The target was the Knr4/Smi1-like domain-containing protein from Clostridium kluyveri.

Target sequence: MNVERELGVKLPDSYKEFLKNYNGARIFDYDGLDGFIILGTKDIPKVNKFAKATFEDDWLESIIIFAKYIGESNYLGFDGSKDESEYAVIDCFFEELPEDWSQIAINFDDFLEKVVEQQGKKFWLS

Starting nanobody (VHH), numbered sequentially along the chain: QVQLVESGGGSVQAGGSLRLSCVASGDVYRIAFMGWFRQAPGKEREGVAALDNIGSEIYYADSVKGRFTVSLDNAKNTVYLQMNSLKPEDTALYYCAATKKPINEPLNPGLYGYWGQGTQVTVSA

In silico complex, binder last:
């Protein structure tokens, strides 16, 4: 996958499968109140470059931003620190450092299930 | 560390169109949102249109919705404002602005730290 070469990291298998069918998506869109944007292949490199530039030396190279929560314009990422085919999903809250970002789902499929169950509302920290 | 240069302002009769451009330079990779703001004589600066750094979130003031379109050319680090069906009420100094913070009120000028010098738009009746 060309995006993996551009990032220099491996994406989780479930997200790559998602990208084959939906190259990005908006999941629940309540006119800016809630909802999620799942990044497609053209946007993944730019958003990750933005995050790396923002955090500089505090950035952890195993992190891959893959989504945004629209309601707070907040980012979500994969924790690729383990050598596995699926990654935990973390809350990439830009007012905290990457080392403090918390897991909110055990993998991409679990994340999507929680998004659907909560109808696109923020399901963590509440 | 972010510089913004607007262009494309001018005079036009009501019903006309103009396209504004804003070229960003410097720390452009750190920009989270860019937007267009305007200030008419005797009025406070107000948000017109804004978008995030990939064009996935786009916002318009109610007064311009359906008439104005904001867009992003990432290759040129340029944001455009296409202004159609212009009215005398659109007469103002138009500013491009940028912020490095992800924000949830993108039309609030108080959340933007980097500003261009402005370009004048004048719409005659």
């Amino acid at each position: 996958m060309n995006v993996e070469r551009e990032l220099g990291v491996k994406l989780p298998d479930s997200y790559k499968e998602f990208l084959k069918n939906y190259n990005g998506a908006r999941i629940f869109d309540y006119d800016g109140l809630d909802g999620f944007i799942i990044l497609g292949t053209k946007d993944i490199p730019k958003v990750n470059k933005f995050a790396k530039a923002t955090f500089e030396d505090d950035w952890l190279e195993s992190i891959i931003i893959f989504a945004k929560y629209i309601g707070e314009s907040n980012y979500l990422g994969f924790d690729g620190s383990k050598d596995e085919s699926e990654y935990a999903v973390i809350d990439c809250f830009f007012e905290e450092l990457p080392e403090d970002w918390s897991q909110i789902a055990i993998n991409f499929d679990d994340f999507l299930e929680k998004v659907v169950e909560q109808q696109g509302k923020k399901f963590w920290l509440s | 560390q972010v510089q913004l240069v607007e262009s494309g302002g001018g005079s036009v009769q009501a019903g006309g169109s103009l396209r504004l451009s804003c070229v960003a330079s410097g720390d452009v990779y750190r920009i989270a949102f860019m937007g267009w703001f305007r200030q008419a004589p005797g009025k406070e600066r107000e948000g017109v249109a804004a978008l995030d750094n990939i064009g996935s979130e786009i916002y318009y003031a109610d007064s311009v919705k359906g008439r104005f379109t904001v867009s992003l050319d990432n290759a040129k680090n340029t944001v455009y404002l296409q202004m159609n069906s212009l009215k005398p009420e659109d007469t103002a100094l138009y500013y491009c602005a940028a912020t490095k913070k992800p924000i949830n009120e993108p039309l609030n000028p108080g959340l933007y730290g980097y500003w261009g010098q402005g370009t004048q738009v004048t719409v005659s009746a």

Every structure and outcome here was computed by a prediction model, and none was measured in a lab.

The first variant changed binder phenylalanine 33 to tryptophan in CDR1, where the phenylalanine only grazed target Ser73. The edit pushed predicted binding upward and was kept. Trp33 also just grazed Ser73, while binder Glu57 lost a hydrogen bond to that serine and came to rest against target Ile37. The larger ring may have helped indirectly, by repositioning a neighbour.

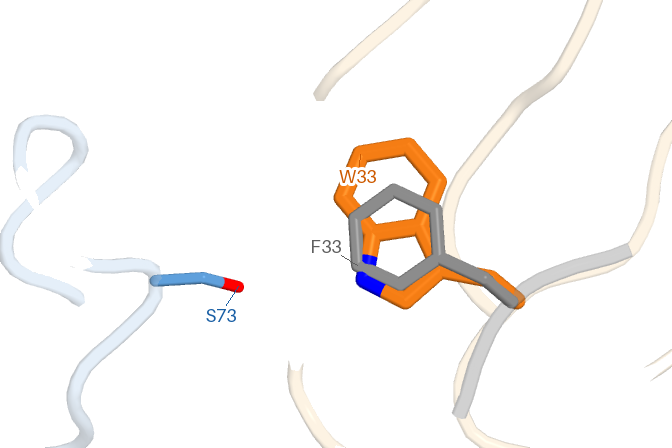
Phenylalanine 33 to tryptophan beside target Ser73, with the old side chain gray, the new one orange and target residues blue. Throughout, dashed lines are the polar contacts of just the one model drawn; some don't hold up in repeat predictions, and the text doesn't count them.

In CDR3, proline 102 to glycine replaced a residue that lay against target Tyr75 and Phe94. Once this edit was made, the binder was predicted to grip far more loosely than the best design so far, so Pro102 stayed. The variant could not be placed reliably on the target. Glycine probably cost both a nonpolar surface for the two aromatic rings and the stiffness that shaped the loop.

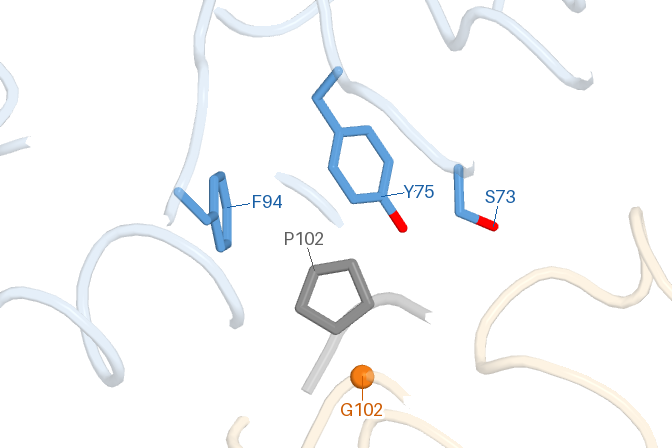
Proline 102 to glycine, with target Ser73, Tyr75 and Phe94.

The next variant combined tryptophan 33 to threonine, tyrosine 59 to serine in CDR2, and isoleucine 103 to tryptophan and asparagine 104 to proline in CDR3. Trp33 had brushed target Ser73, and Tyr59 target Gly32 and Ile70. Ile103 had made a backbone hydrogen bond to target Ser73, and Asn104 had rested on target Glu72. The computed verdict was detrimental, and the set was dropped. Thr33 and Ser59 made no lasting contact, while Trp103 leaned on target Gly71 and Pro104 skimmed it. Binder Glu57 and Pro102 gained contacts, but binder Arg30 lost its hydrogen bond to the backbone of target Ala53 and its packing against target Glu56. The losses may have outweighed the gains, though no single edit could be blamed.

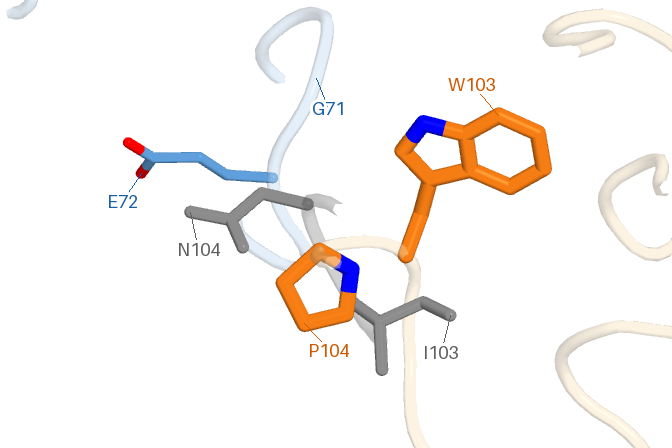
Isoleucine 103 to tryptophan and asparagine 104 to proline, with target Gly71 and Glu72.

Glutamate 57 to isoleucine altered a CDR2 residue that lay against target Ile37 and formed a salt bridge with target Lys68. Binding was expected to decrease relative to the best design so far, and the edit was set aside. Ile57 packed against target Ile37 and Ile70, but nonpolar contact apparently did not make up for the lost charge pair.

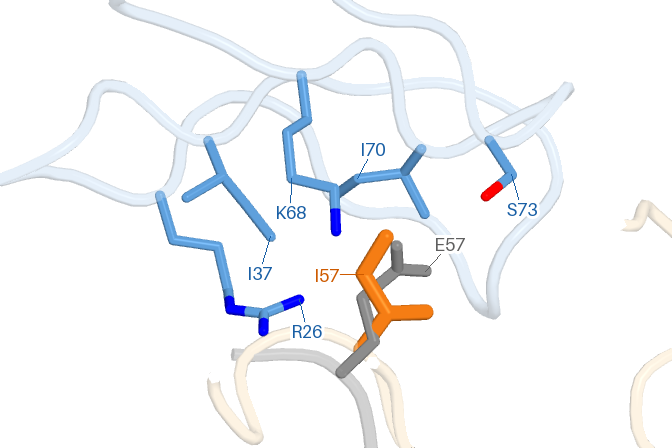
Glutamate 57 to isoleucine, with target Ile37, Lys68 and Ile70.

Tyrosine 29 to tryptophan, arginine 30 to asparagine and isoleucine 31 to arginine in CDR1 came with serine 56 to methionine in CDR2. Tyr29 had rested on target Lys49, and Ile31 had grazed target Phe50. Arg30 had lain against target Ala53 and Glu56, hydrogen bonding to the backbone of the former and forming a salt bridge with the latter. Ser56 had contacted target Ile37 and made a backbone hydrogen bond to target Arg26. With these edits, predicted binding was far poorer, and none was kept. No dependable complex emerged. Losing the Arg30 salt bridge was one plausible cause among several.

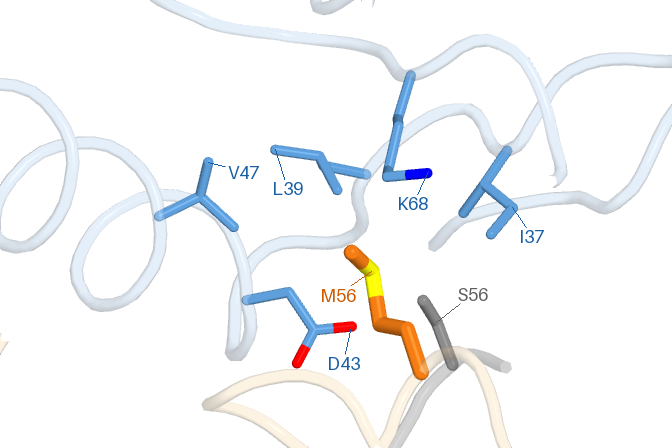
Serine 56 to methionine, with target Ile37, Leu39, Asp43, Val47 and Lys68.

Tryptophan 33 to tyrosine returned to the residue that lightly touched target Ser73. The edit pushed predicted binding sharply downward, so Trp33 remained. Tyr33 packed against Ser73 and hydrogen bonded to both it and target Lys68, and binder Glu57 added packing against Lys68. These contacts did not explain the result, a reminder that extra hydrogen bonds need not improve a design.

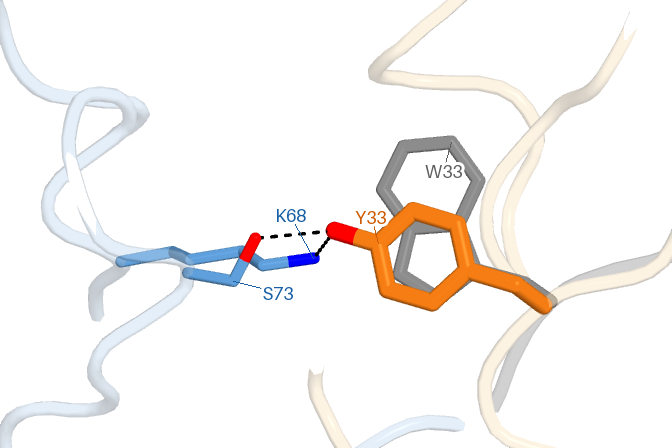
Tryptophan 33 to tyrosine, with target Lys68 and Ser73.

Glutamate 57 to arginine reversed the charge of the residue that touched target Ile37 and paired with target Lys68. Once it was made, the modelled grip was far looser than that of the best design so far, and Glu57 was retained. The binder had no convincing placement, probably because a positive side chain both removed the salt bridge and repelled the lysine. That fitted the milder loss with neutral isoleucine.

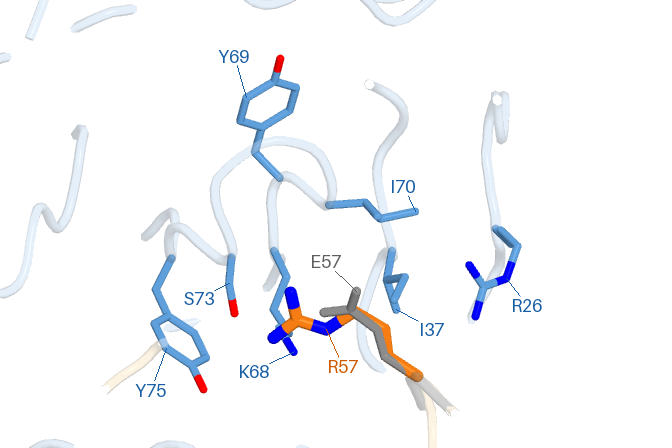
Glutamate 57 to arginine, laid onto the earlier design's pose, with target Arg26, Ile37, Lys68 and Ile70.

Tyrosine 29 to glutamine exchanged the ring that rested on target Lys49 for a flexible, neutral side chain. The computed verdict was inconsequential, and the edit was not adopted. Gln29 only skimmed target Lys49, Phe50 and Ala53. Binder Glu57 regained its hydrogen bond to target Ser73, while binder Asn53 lost its backbone hydrogen bond to target Lys46. The aromatic ring therefore seemed dispensable.

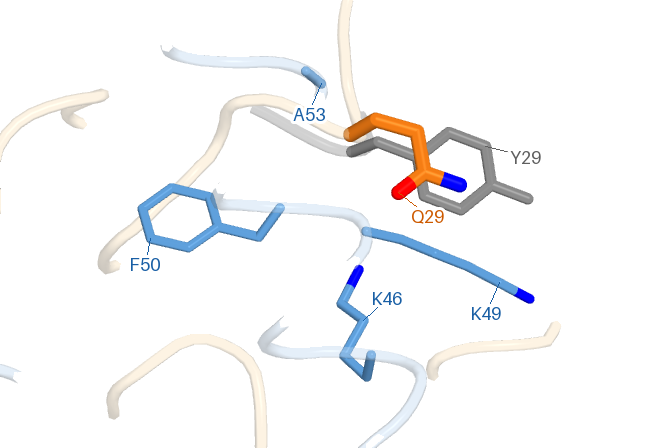
Tyrosine 29 to glutamine, with target Lys46, Lys49, Phe50 and Ala53.

Another variant joined tyrosine 29 to serine with three CDR2 edits: asparagine 53 to tyrosine, isoleucine 54 to leucine and serine 56 to alanine. Tyr29 had touched target Lys49, Asn53 had made its backbone hydrogen bond to target Lys46, Ile54 had nestled against target Asp43, Lys46 and Val47, and Ser56 had met target Arg26 and Ile37. Binding was expected to decrease greatly relative to the best design so far, and the set was discarded. There was no reliable structure to inspect. A bulky ring at position 53 might have crowded the target helix, but that edit was not isolated.

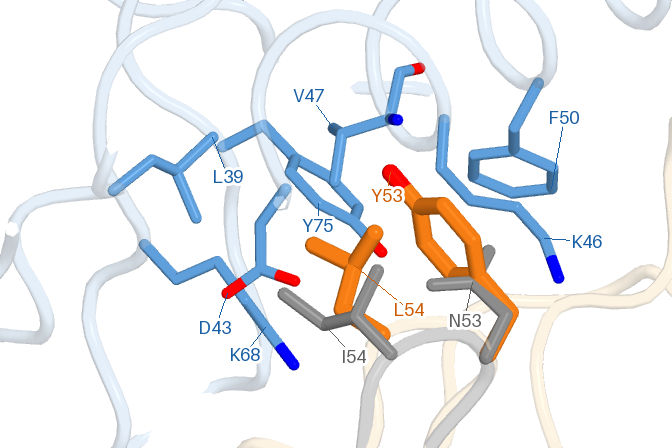
Isoleucine 54 to leucine and asparagine 53 to tyrosine, laid onto the earlier design's pose, with target Asp43, Lys46, Val47 and Phe50.

Asparagine 53 to valine changed only the residue with the backbone hydrogen bond to target Lys46. With this edit, binding was predicted to be much poorer, so Asn53 stayed. How the variant would sit on the target was left uncertain. A backbone bond can survive a side-chain swap, but branched valine disfavors some turn shapes that asparagine adopts readily, so it may have distorted CDR2.

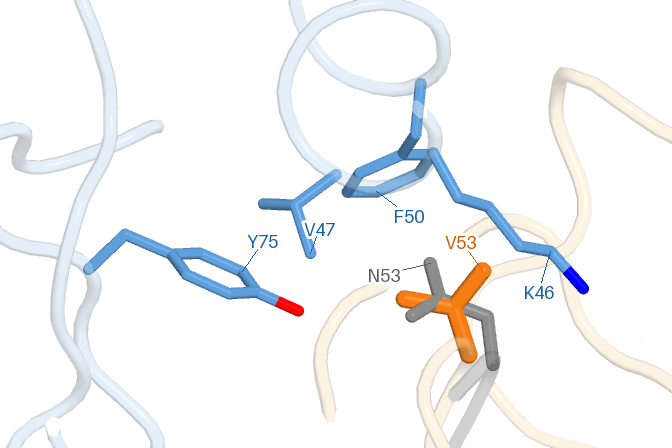
Asparagine 53 to valine, with target Lys46, Val47, Phe50 and Tyr75.

Tyrosine 29 to aspartate replaced the ring lying on target Lys49 with a short acidic group. This pushed predicted binding upward, and the variant became the best design so far. Asp29 kept the packing against Lys49 and added a salt bridge to it. Binder Asn53 and framework Asn74 lost their hydrogen bonds to target Lys46, although Asn53 now packed against it, and binder Arg30 lost its packing against target Glu56. Since neutral glutamine had made little difference, the charge pair was the likely source of the gain.

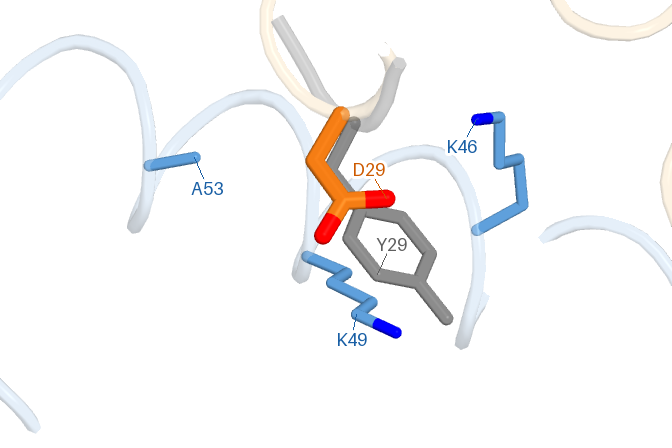
Tyrosine 29 to aspartate, with target Lys46, Lys49 and Ala53.

Aspartate 29 to glycine, asparagine 53 to leucine, serine 56 to threonine and tyrosine 59 to leucine were made together. Asp29 had paired with target Lys49, Asn53 had leaned on target Lys46, Ser56 had met target Arg26 and Ile37, and Tyr59 had brushed target Gly32 and Ile70. Once the edits were made, the binder was predicted to hold on far more loosely than the best design so far, and all were dropped. No trustworthy placement was found. The missing salt bridge and the altered CDR2 could both have contributed.

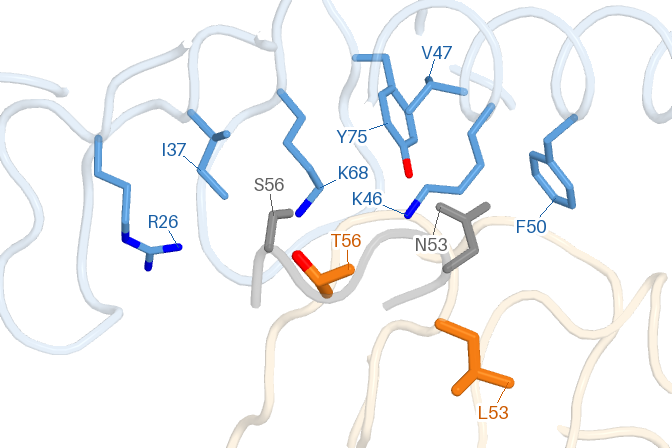
Serine 56 to threonine and asparagine 53 to leucine, with target Arg26, Ile37, Lys46 and Phe50.

Asparagine 53 to leucine was then tried alone, at the residue resting on target Lys46. The computed verdict was strongly detrimental, and Asn53 was kept. The model again gave no dependable complex, so this edit could have sufficed to sink the preceding variant. Leucine and valine differ in shape yet fared alike, which suggested a need for asparagine's compact polar group or its backbone preferences.

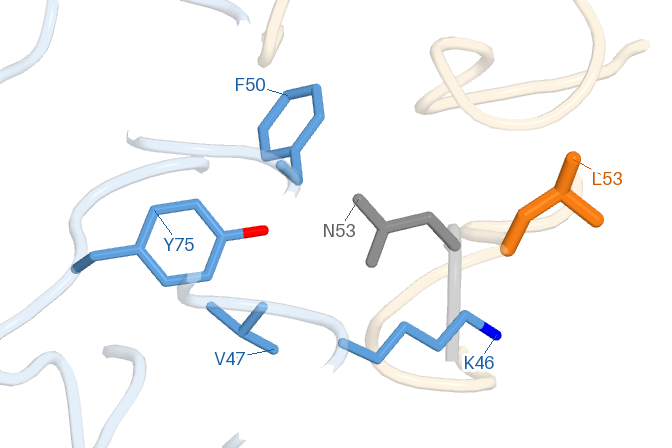
Asparagine 53 to leucine, with target Lys46, Val47, Phe50 and Tyr75.

The next variant carried tryptophan 33 to phenylalanine, isoleucine 54 to leucine, serine 56 to threonine and asparagine 104 to serine. Trp33 had grazed target Ser73, and Ile54 had sat against target Asp43, Lys46 and Val47. Ser56 had engaged target Arg26 and Ile37, and Asn104 target Glu72. Binding was expected to fall far below that of the best design so far, and the set was rejected. Phe33 and Thr56 kept the old contacts, Leu54 kept them and added target Leu39, and Ser104 only skimmed target Gly71. Binder Asn53 no longer packed against target Lys46, nor binder Glu57 against target Ile37. These conservative swaps may together have unseated CDR2, but their effects could not be separated.

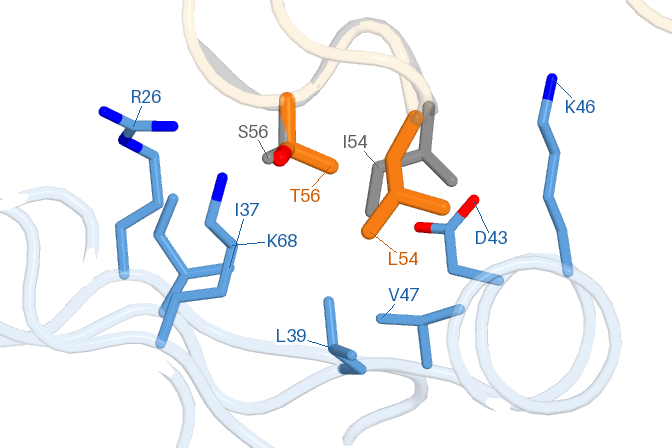
Isoleucine 54 to leucine and serine 56 to threonine, with target Arg26, Ile37, Leu39, Asp43, Lys46 and Val47.

Within CDR3, lysine 100 to leucine, asparagine 104 to serine, glutamate 105 to glycine and asparagine 108 to aspartate came together. Lys100 had grazed target Phe50 and Asn104 had rested on target Glu72, while the other two had no lasting contact. With these edits, predicted binding was better, and all were carried forward. Leu100 still just grazed Phe50, Ser104 lightly touched target Gly71, Glu72 and Ser73, and Gly105 and Asp108 found no stable partner on the target. The contacts did not explain the gain, and no single edit could be credited.

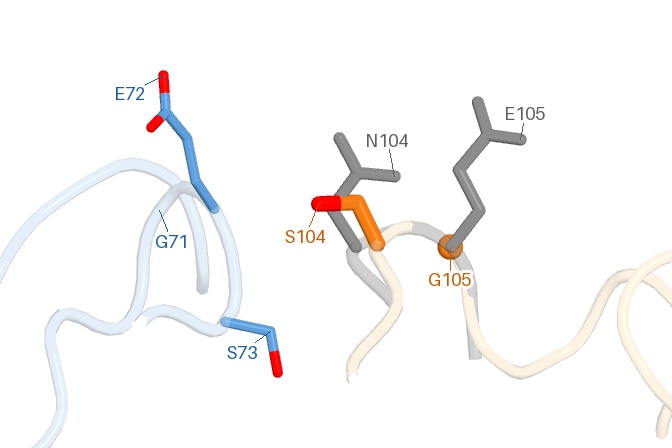
Asparagine 104 to serine and glutamate 105 to glycine, with target Gly71, Glu72 and Ser73.

Alanine 32 to leucine in CDR1 was combined with aspartate 52 to glycine, isoleucine 54 to serine and glutamate 57 to leucine in CDR2. Ala32 had lain against target Phe50, and Ile54 against target Asp43, Lys46 and Val47. Asp52 and Glu57 had both formed salt bridges with target Lys68, with Glu57 also touching target Ile37 and Ile70. The edits pushed predicted binding steeply downward and were not kept. The binder could not be positioned with confidence, plausibly because Lys68 lost its acidic partners as the helix lost a nonpolar one.

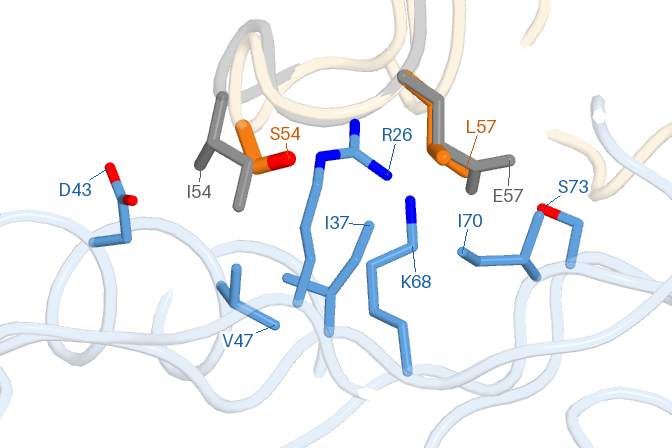
Glutamate 57 to leucine and isoleucine 54 to serine, laid onto the earlier design's pose, with target Ile37, Asp43, Val47 and Lys68.

The best design overall carried Asp29, Trp33, Leu100, Ser104, Gly105 and Asp108. It was predicted to bind far better than the starting nanobody, and its interface was modelled with confidence.

Final sequence: QVQLVESGGGSVQAGGSLRLSCVASGDVDRIAWMGWFRQAPGKEREGVAALDNIGSEIYYADSVKGRFTVSLDNAKNTVYLQMNSLKPEDTALYYCAATLKPISGPLDPGLYGYWGQGTQVTVSA

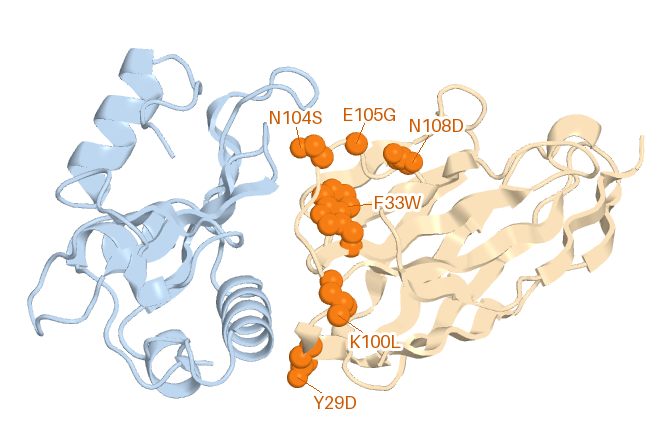
The whole final complex, with the target pale blue, the binder pale orange and side chains that differ from the start as orange spheres.

Overall, the predictions favored acidic binder residues facing the target's lysines: Asp29 for Lys49, and Asp52 and Glu57 for Lys68. Single edits supported this at positions 29 and 57. They also favored compact, polar Asn53 against target Lys46, rigid Pro102 against target Ser73, Tyr75 and Phe94, and tryptophan at position 33 despite its slight contact.

Other binder residues carried the modelled interface but were never edited alone. Positive Arg30 paired with target Glu56, small Ala32 sat on target Phe50, nonpolar Ile54 and framework Asn74 lay against the helix bearing target Lys46, and Ser56 and Ile103 made backbone hydrogen bonds to target Arg26 and Ser73, respectively.

The predictions disfavored a nonpolar or, especially, a positive residue at binder position 57, valine or leucine at 53, glycine at 102 and tyrosine at 33. Every combined variant that altered CDR2 fared worse, whereas position 29 and the loosely engaged CDR3 positions left room for change.